Mutating a minibinder against Flavobacterium MobB

The target is a molybdopterin-guanine dinucleotide biosynthesis protein B (MobB) domain-containing protein from Flavobacterium.

Target sequence: MKYIIVKGAKSAGKSETINEVCRRLKPESISKVYFTEAGKIHLQKLFSTSDLSDGTYIITVRKKNILLVSGAPTQQRLSITTILESVNNLNMSPDFAIIAMRGLEKLKNFSTAKELERFGKCIYETKIWRIPSHKYNLTEEWNKRISYLTAITLHNIT

Starting binder: DEFVPVPDDEDFTEEDYESYNYSQARHYIPRMIDRMEDLVERGASLDASYAASVRTLIEVARDAREKLGGEESEDLDEFIAKGEELAERLEARQ

Modelled complex:
Amino acid sequence: MKYIIVKGAKSAGKSETINEVCRRLKPESISKVYFTEAGKIHLQKLFSTSDLSDGTYIITVRKKNILLVSGAPTQQRLSITTILESVNNLNMSPDFAIIAMRGLEKLKNFSTAKELERFGKCIYETKIWRIPSHKYNLTEEWNKRISYLTAITLHNIT
Amino acid sequence: DEFVPVPDDEDFTEEDYESYNYSQARHYIPRMIDRMEDLVERGASLDASYAASVRTLIEVARDAREKLGGEESEDLDEFIAKGEELAERLEARQ
Repeated sequence: MKYIIVKGAKSAGKSETINEVCRRLKPESISKVYFTEAGKIHLQKLFSTSDLSDGTYIITVRKKNILLVSGAPTQQRLSITTILESVNNLNMSPDFAIIAMRGLEKLKNFSTAKELERFGKCIYETKIWRIPSHKYNLTEEWNKRISYLTAITLHNIT
Repeated sequence: DEFVPVPDDEDFTEEDYESYNYSQARHYIPRMIDRMEDLVERGASLDASYAASVRTLIEVARDAREKLGGEESEDLDEFIAKGEELAERLEARQ
């Protein structure tokens, strides 16, 4: 599995960034992954990209499965190992992943970048910061960020 | 070039993040352009959305070349030219 890391502080816009990349990819399907106690998981199909938030999603783009970890593992309080092992057990091994991560993981037992090495290769990491505009999503900086990450994703699933 | 995580919080400015991002882009964009050129040469069917994405990669490569300086990123000029040719070929298929 090839993967991208989107790294930033709390409120840097990691989930907003990944969710907008998802919208630009125009997925054929979107499923939210729910993790319940005792490692139970289930999928809920989403009918609109407006329902994307800080969760874990599997999307299909051009017949490829993409894992989106829009909420950082520390924010979801789920290790990336737990997320990926659970998804693989659903027989939905992702072809590509886009993973939010905090730059400094203060919670005990989280080492997201190191854990990911067991599952594939990091092909790109970007560091993002909060765009200081009330209309951040209308800025050239925002459009460049989203277009670039979308381009990277598209070229790695082809 | 082993990736080494850097703390993002208190020690980095937006300028430091930009410099880091462009240093990463400098290494990865040439590989992506070469891969895509190889796919086209092998007869892969790539639609118009790939032409737009190639031009996005070129734009980021130009920004990286400007930010990092001439001699450190001089090889990007070759890959920008390759990307422009590739984008033109993909656009002509429409």

Every structure and every verdict on binding here comes from computation, not from experiment.

The first trial makes two binder mutations, M36R and L39Q, in the starting design, which serves as the template. Both are in helix 1, where M36 lies against target H155 and L39 only grazes target T158. The pair is computed to be unfavorable. R36 stays against H155 and hydrogen bonds to its backbone and to T158, while Q39 remains marginal. However, the binder shifts, and its N21 loses a backbone hydrogen bond to target Y124. The local gains may not pay for the disturbance farther along the helix.

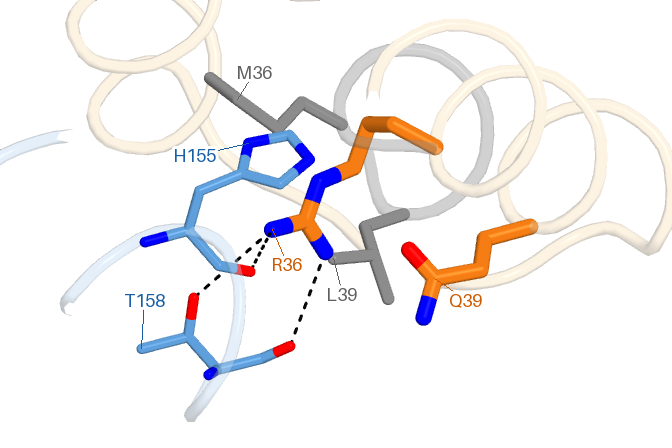
M36R and L39Q near target H155 and T158, with old side chains in gray, new ones in orange and target residues in blue. Throughout, dashed lines are the polar contacts of just the one model drawn; the text goes by what most predictions agree on, which may be fewer bonds.

The next trial takes M36R alone, again replacing the methionine that rests on target H155. This is computed to be strongly unfavorable, and no reliable binding pose emerges. A flexible, nonpolar side chain probably suits this spot better than a charged one. L39Q evidently softens the damage, though the contacts don't show how.

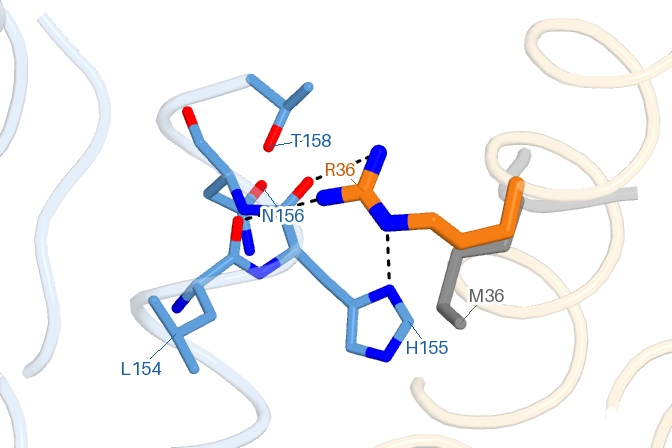
M36R with target L154, H155, N156 and T158.

Y50N changes a helix 2 tyrosine that hydrogen bonds to target R62 and T158 and packs against those residues, L154 and H155. The computed effect is very unfavorable. N50 just brushes T158. Asparagine can form hydrogen bonds too, but it seems too short to reach the same partners, and it lacks the ring's broad packing surface.

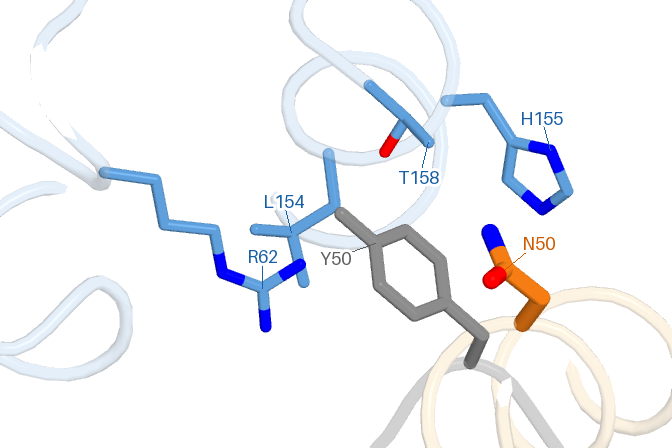
Y50N among target R62, L154, H155 and T158.

M36H puts a histidine in place of the methionine beside target H155. It is computed to be heavily unfavorable, leaving no trustworthy pose to inspect. Like arginine, histidine is more polar than methionine, which fits the idea that this position prefers nonpolar contact.

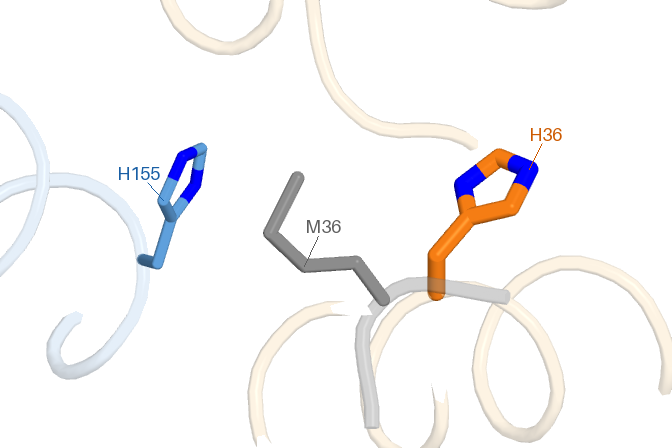
M36H beside target H155, with the variant overlaid on the template's pose.

F12L alters a binder loop residue that makes only glancing contact with target K127. The mutation is computed to be about neutral, and the template stays. L12 has no persistent target contact, and binder Y17 comes off target I128. Neither contact appears to contribute much.

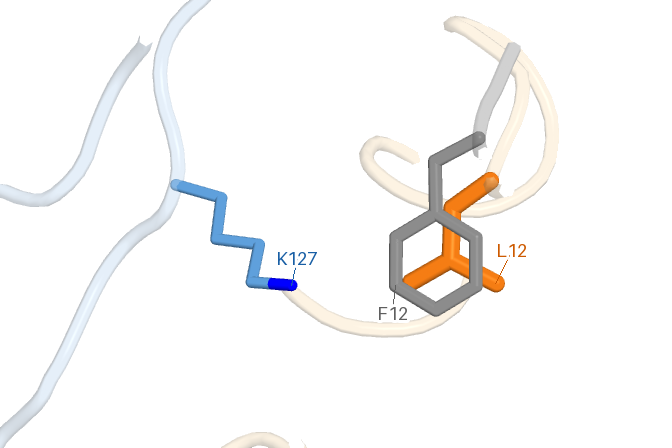
F12L near target K127.

Y50W tries a larger ring in place of the tyrosine that contacts target R62, L154, H155 and T158. This one is computed to be unfavorable, though less so than asparagine. W50 still lies against H155 and T158, but the hydrogen bonds go, along with the packing on R62 and L154. An aromatic ring seems to do part of the job, with tyrosine's shape and hydroxyl supplying the rest.

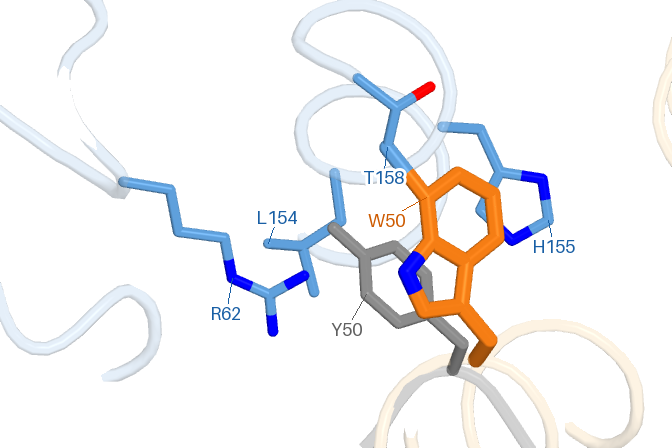
Y50W with target R62, L154, H155 and T158.

Y20Q and S49A are tried together. In helix 1, Y20 hydrogen bonds to target E125 and lies against E125 and K127, and in helix 2, S49 hydrogen bonds to target R62. The combination is computed to be favorable and becomes the template. Q20 packs against K127 and hydrogen bonds to it, A49 lightly touches R62 and L154, and binder Q24 gains a hydrogen bond to the E125 backbone. The slimmer glutamine may let helix 1 settle against this target strand, and alanine is a good helix former, but the credit can't be divided between them.

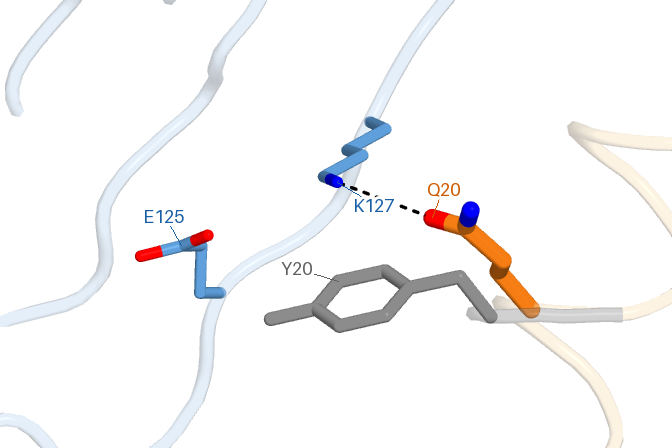
Y20Q beside target E125 and K127.

I29F enlarges a helix 1 isoleucine that sits against target Y148. The result is computed to be sharply unfavorable, with no dependable pose. Pairing one aromatic ring with another can look attractive, but the space beside Y148 is probably too tight for phenylalanine.

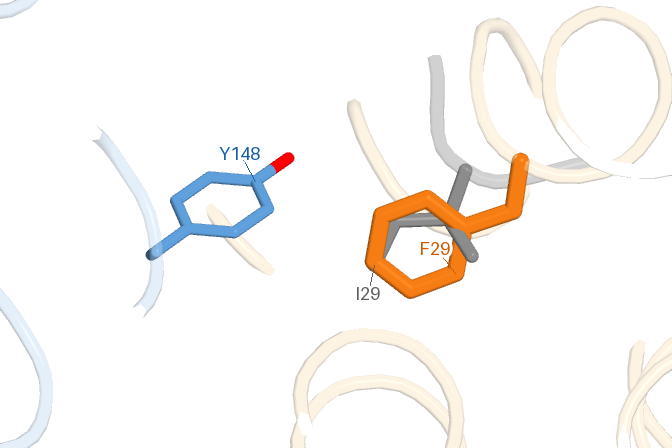
I29F next to target Y148.

Y28I changes the neighboring binder residue, which in the current template packs against target I123, Y124 and I152 and hydrogen bonds to N156. It is computed to be favorable, so it joins Y20Q and S49A in the template. I28 keeps the packing with Y124 and I152 and gives up the rest, and binder N21 loses its backbone hydrogen bond to Y124. A compact nonpolar side chain may simply fit this hydrophobic patch better. Binder R35 also no longer sits close to target K2, which could relieve some repulsion between positive charges.

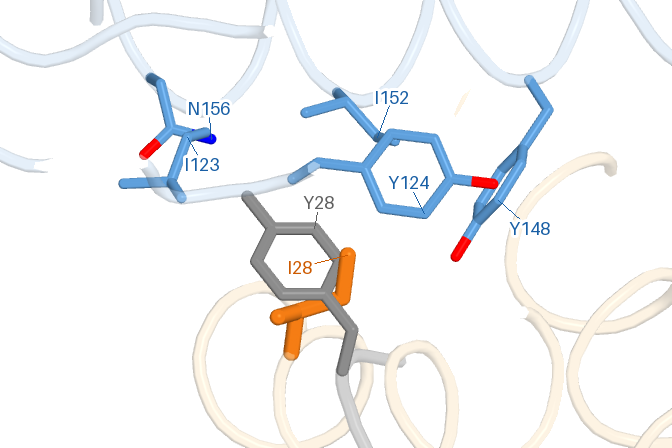
Y28I with target I123, Y124, Y148, I152 and N156.

R35N shortens the helix 1 arginine that hydrogen bonds to the backbone of T158, the last residue of the target sequence. The change is computed to be unfavorable. N35 makes no lasting contact with the target, so arginine's reach is the likely missing ingredient.

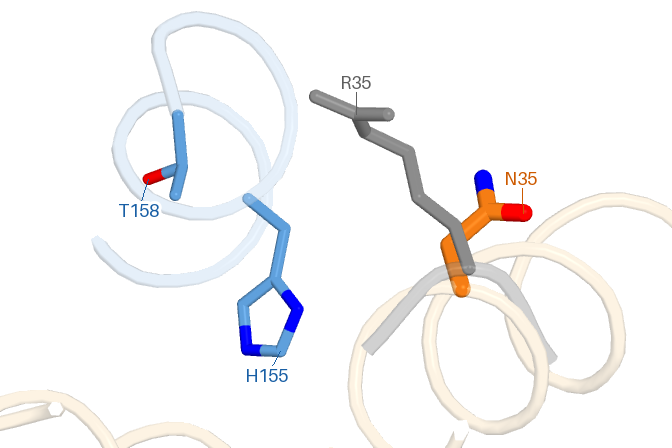
R35N near target H155 and T158.

S53W and V60W put two tryptophans on helix 2. S53 rests on target A151 and hydrogen bonds to H155, while V60 rests on target Y148. Together they are computed to be very unfavorable. W53 lies against R62 and L154 instead of the serine's partners, and W60 spreads over Y124, Y148 and I152. Meanwhile binder I29 loses Y148 and binder Y50 loses its packing on R62. The big rings seem to displace contacts that already fit well, although neither can be blamed separately.

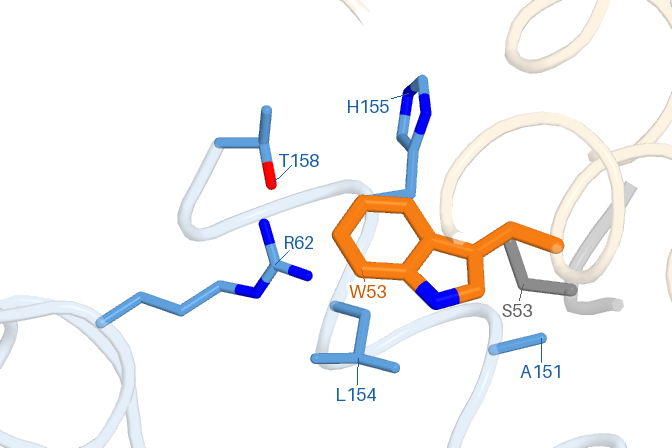
S53W among target R62, A151, L154, H155 and T158.

A49V and Y50Q change adjacent binder residues. A49 lightly touches target R62 and L154, while Y50 packs against R62, L154 and T158 and hydrogen bonds to T158. The computed outcome is strongly unfavorable. V49 now packs against L154, but Q50 only skims L154, H155 and T158, and binder T56 comes off target A151. Given the earlier results at position 50, losing the tyrosine is the likelier cause, though this trial doesn't isolate it.

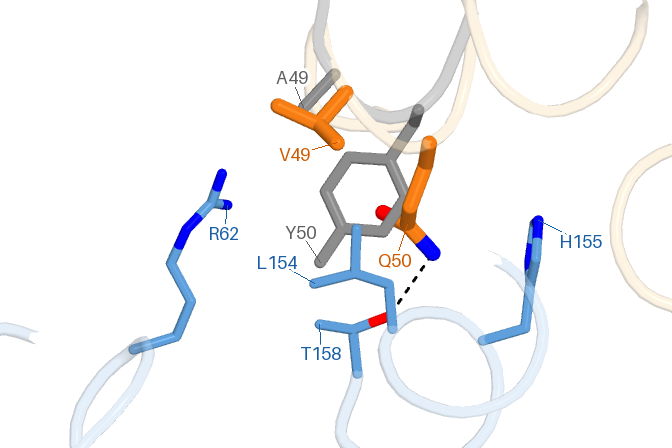
Y50Q and A49V with target R62, L154, H155 and T158.

A49F places a ring where the alanine has only slight contact with target R62 and L154. It is computed to make little difference, and the template keeps A49. F49 packs against L154 and the pose shifts, bringing binder F3 onto target L107 and binder F12 onto target K7 and G8, while binder N21 loses a hydrogen bond to target T126. Position 49 apparently tolerates bulk, but the extra contacts bring no predicted gain.

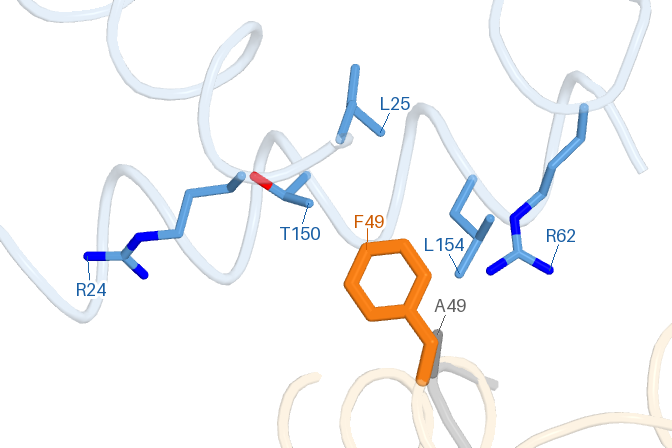
A49F with target R24, L25, R62, T150 and L154.

E2K and Q24L come as a pair. Binder E2 is in a loop with no regular target contact, whereas Q24 lies against target Y124 and hydrogen bonds to the E125 backbone. The pair is computed to be severely unfavorable and yields no convincing pose. Leucine cannot make that side-chain hydrogen bond, so Q24L is the natural suspect, but an effect of the charge reversal can't be excluded.

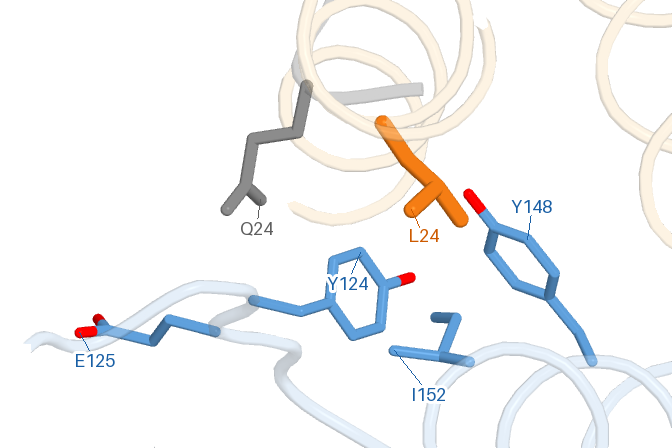
Q24L near target Y124, E125, Y148 and I152, with the variant overlaid on the template's pose.

Q24Y and D63Y replace the glutamine that contacts target Y124 and E125 and a helix 2 aspartate that forms a salt bridge with target K144. These are computed to be highly unfavorable, and the binder's placement becomes uncertain. Tyrosine is unlikely to reproduce the glutamine's hydrogen bond geometry and cannot supply the aspartate's charge. Either loss, or the added bulk, could be responsible.

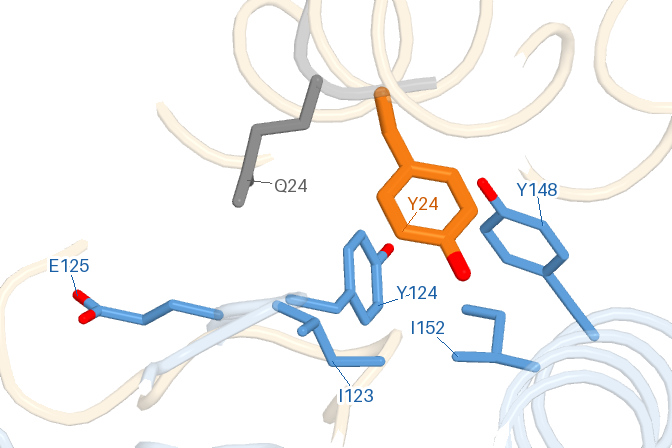
Q24Y near target I123, Y124, E125, Y148 and I152, with the variant overlaid on the template's pose.

R35F and V54N change the arginine that hydrogen bonds to the target T158 backbone and a helix 2 valine that only brushes target H155. This trial is computed to be very unfavorable, with no credible pose. Phenylalanine cannot donate the hydrogen bond, which fits the loss seen with R35N. Asparagine at 54 might also weaken the binder's own helix packing, so the blame stays unassigned.

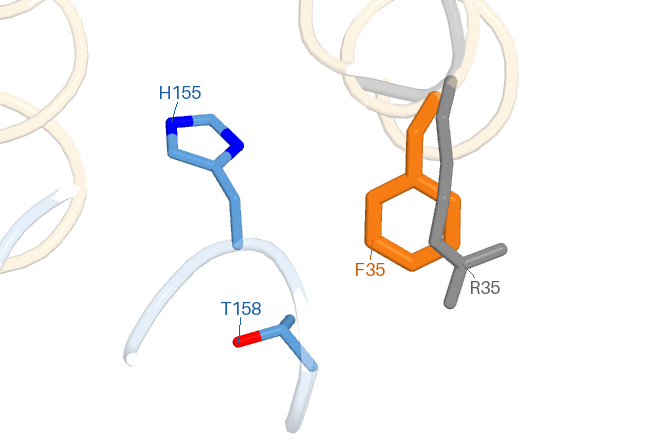
R35F beside target H155 and T158.

The best design overall carries Y20Q, Y28I and S49A. Its interface is modelled with confidence, and it is predicted to bind much better than the starting design.

Final binder: DEFVPVPDDEDFTEEDYESQNYSQARHIIPRMIDRMEDLVERGASLDAAYAASVRTLIEVARDAREKLGGEESEDLDEFIAKGEELAERLEARQ

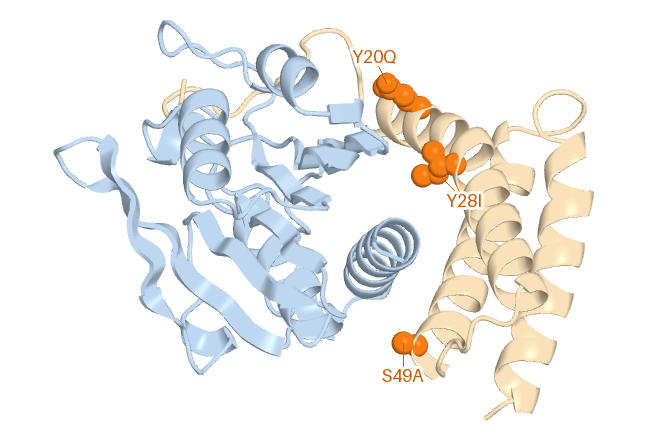
The whole final complex, with the target in pale blue, the binder in pale orange and the side chains that differ from the start as orange spheres.

The predictions favor a binder that covers the target helix from K144 to H155 with modestly sized, mostly nonpolar side chains. Binder I28 meets target Y124 and I152, I29 and V60 meet Y148, M32 and M36 meet H155, and S53, T56 and L57 lie over A151 and its neighbors. Position 50 favors tyrosine, with its ring against target R62 and L154 and a hydrogen bond to T158, and position 35 favors arginine's reach to the T158 backbone.

Along the target strand, the best model has binder Q24 hydrogen bonded to the E125 backbone, N21 hydrogen bonded to T126, and Y17 against K127 and W129. Binder D47 and D63 form salt bridges with target R62 and K144. These binder residues are reasonable to keep, though none was tested alone.

The predictions argue against a ring at binder position 29, arginine or histidine at 36, tryptophans at 53 and 60 together, and giving up Y50 or R35. Positions 12 and 49 look more forgiving. Overall, the modelled target favors close fit over added bulk, and new contacts are a poor trade when they displace established ones.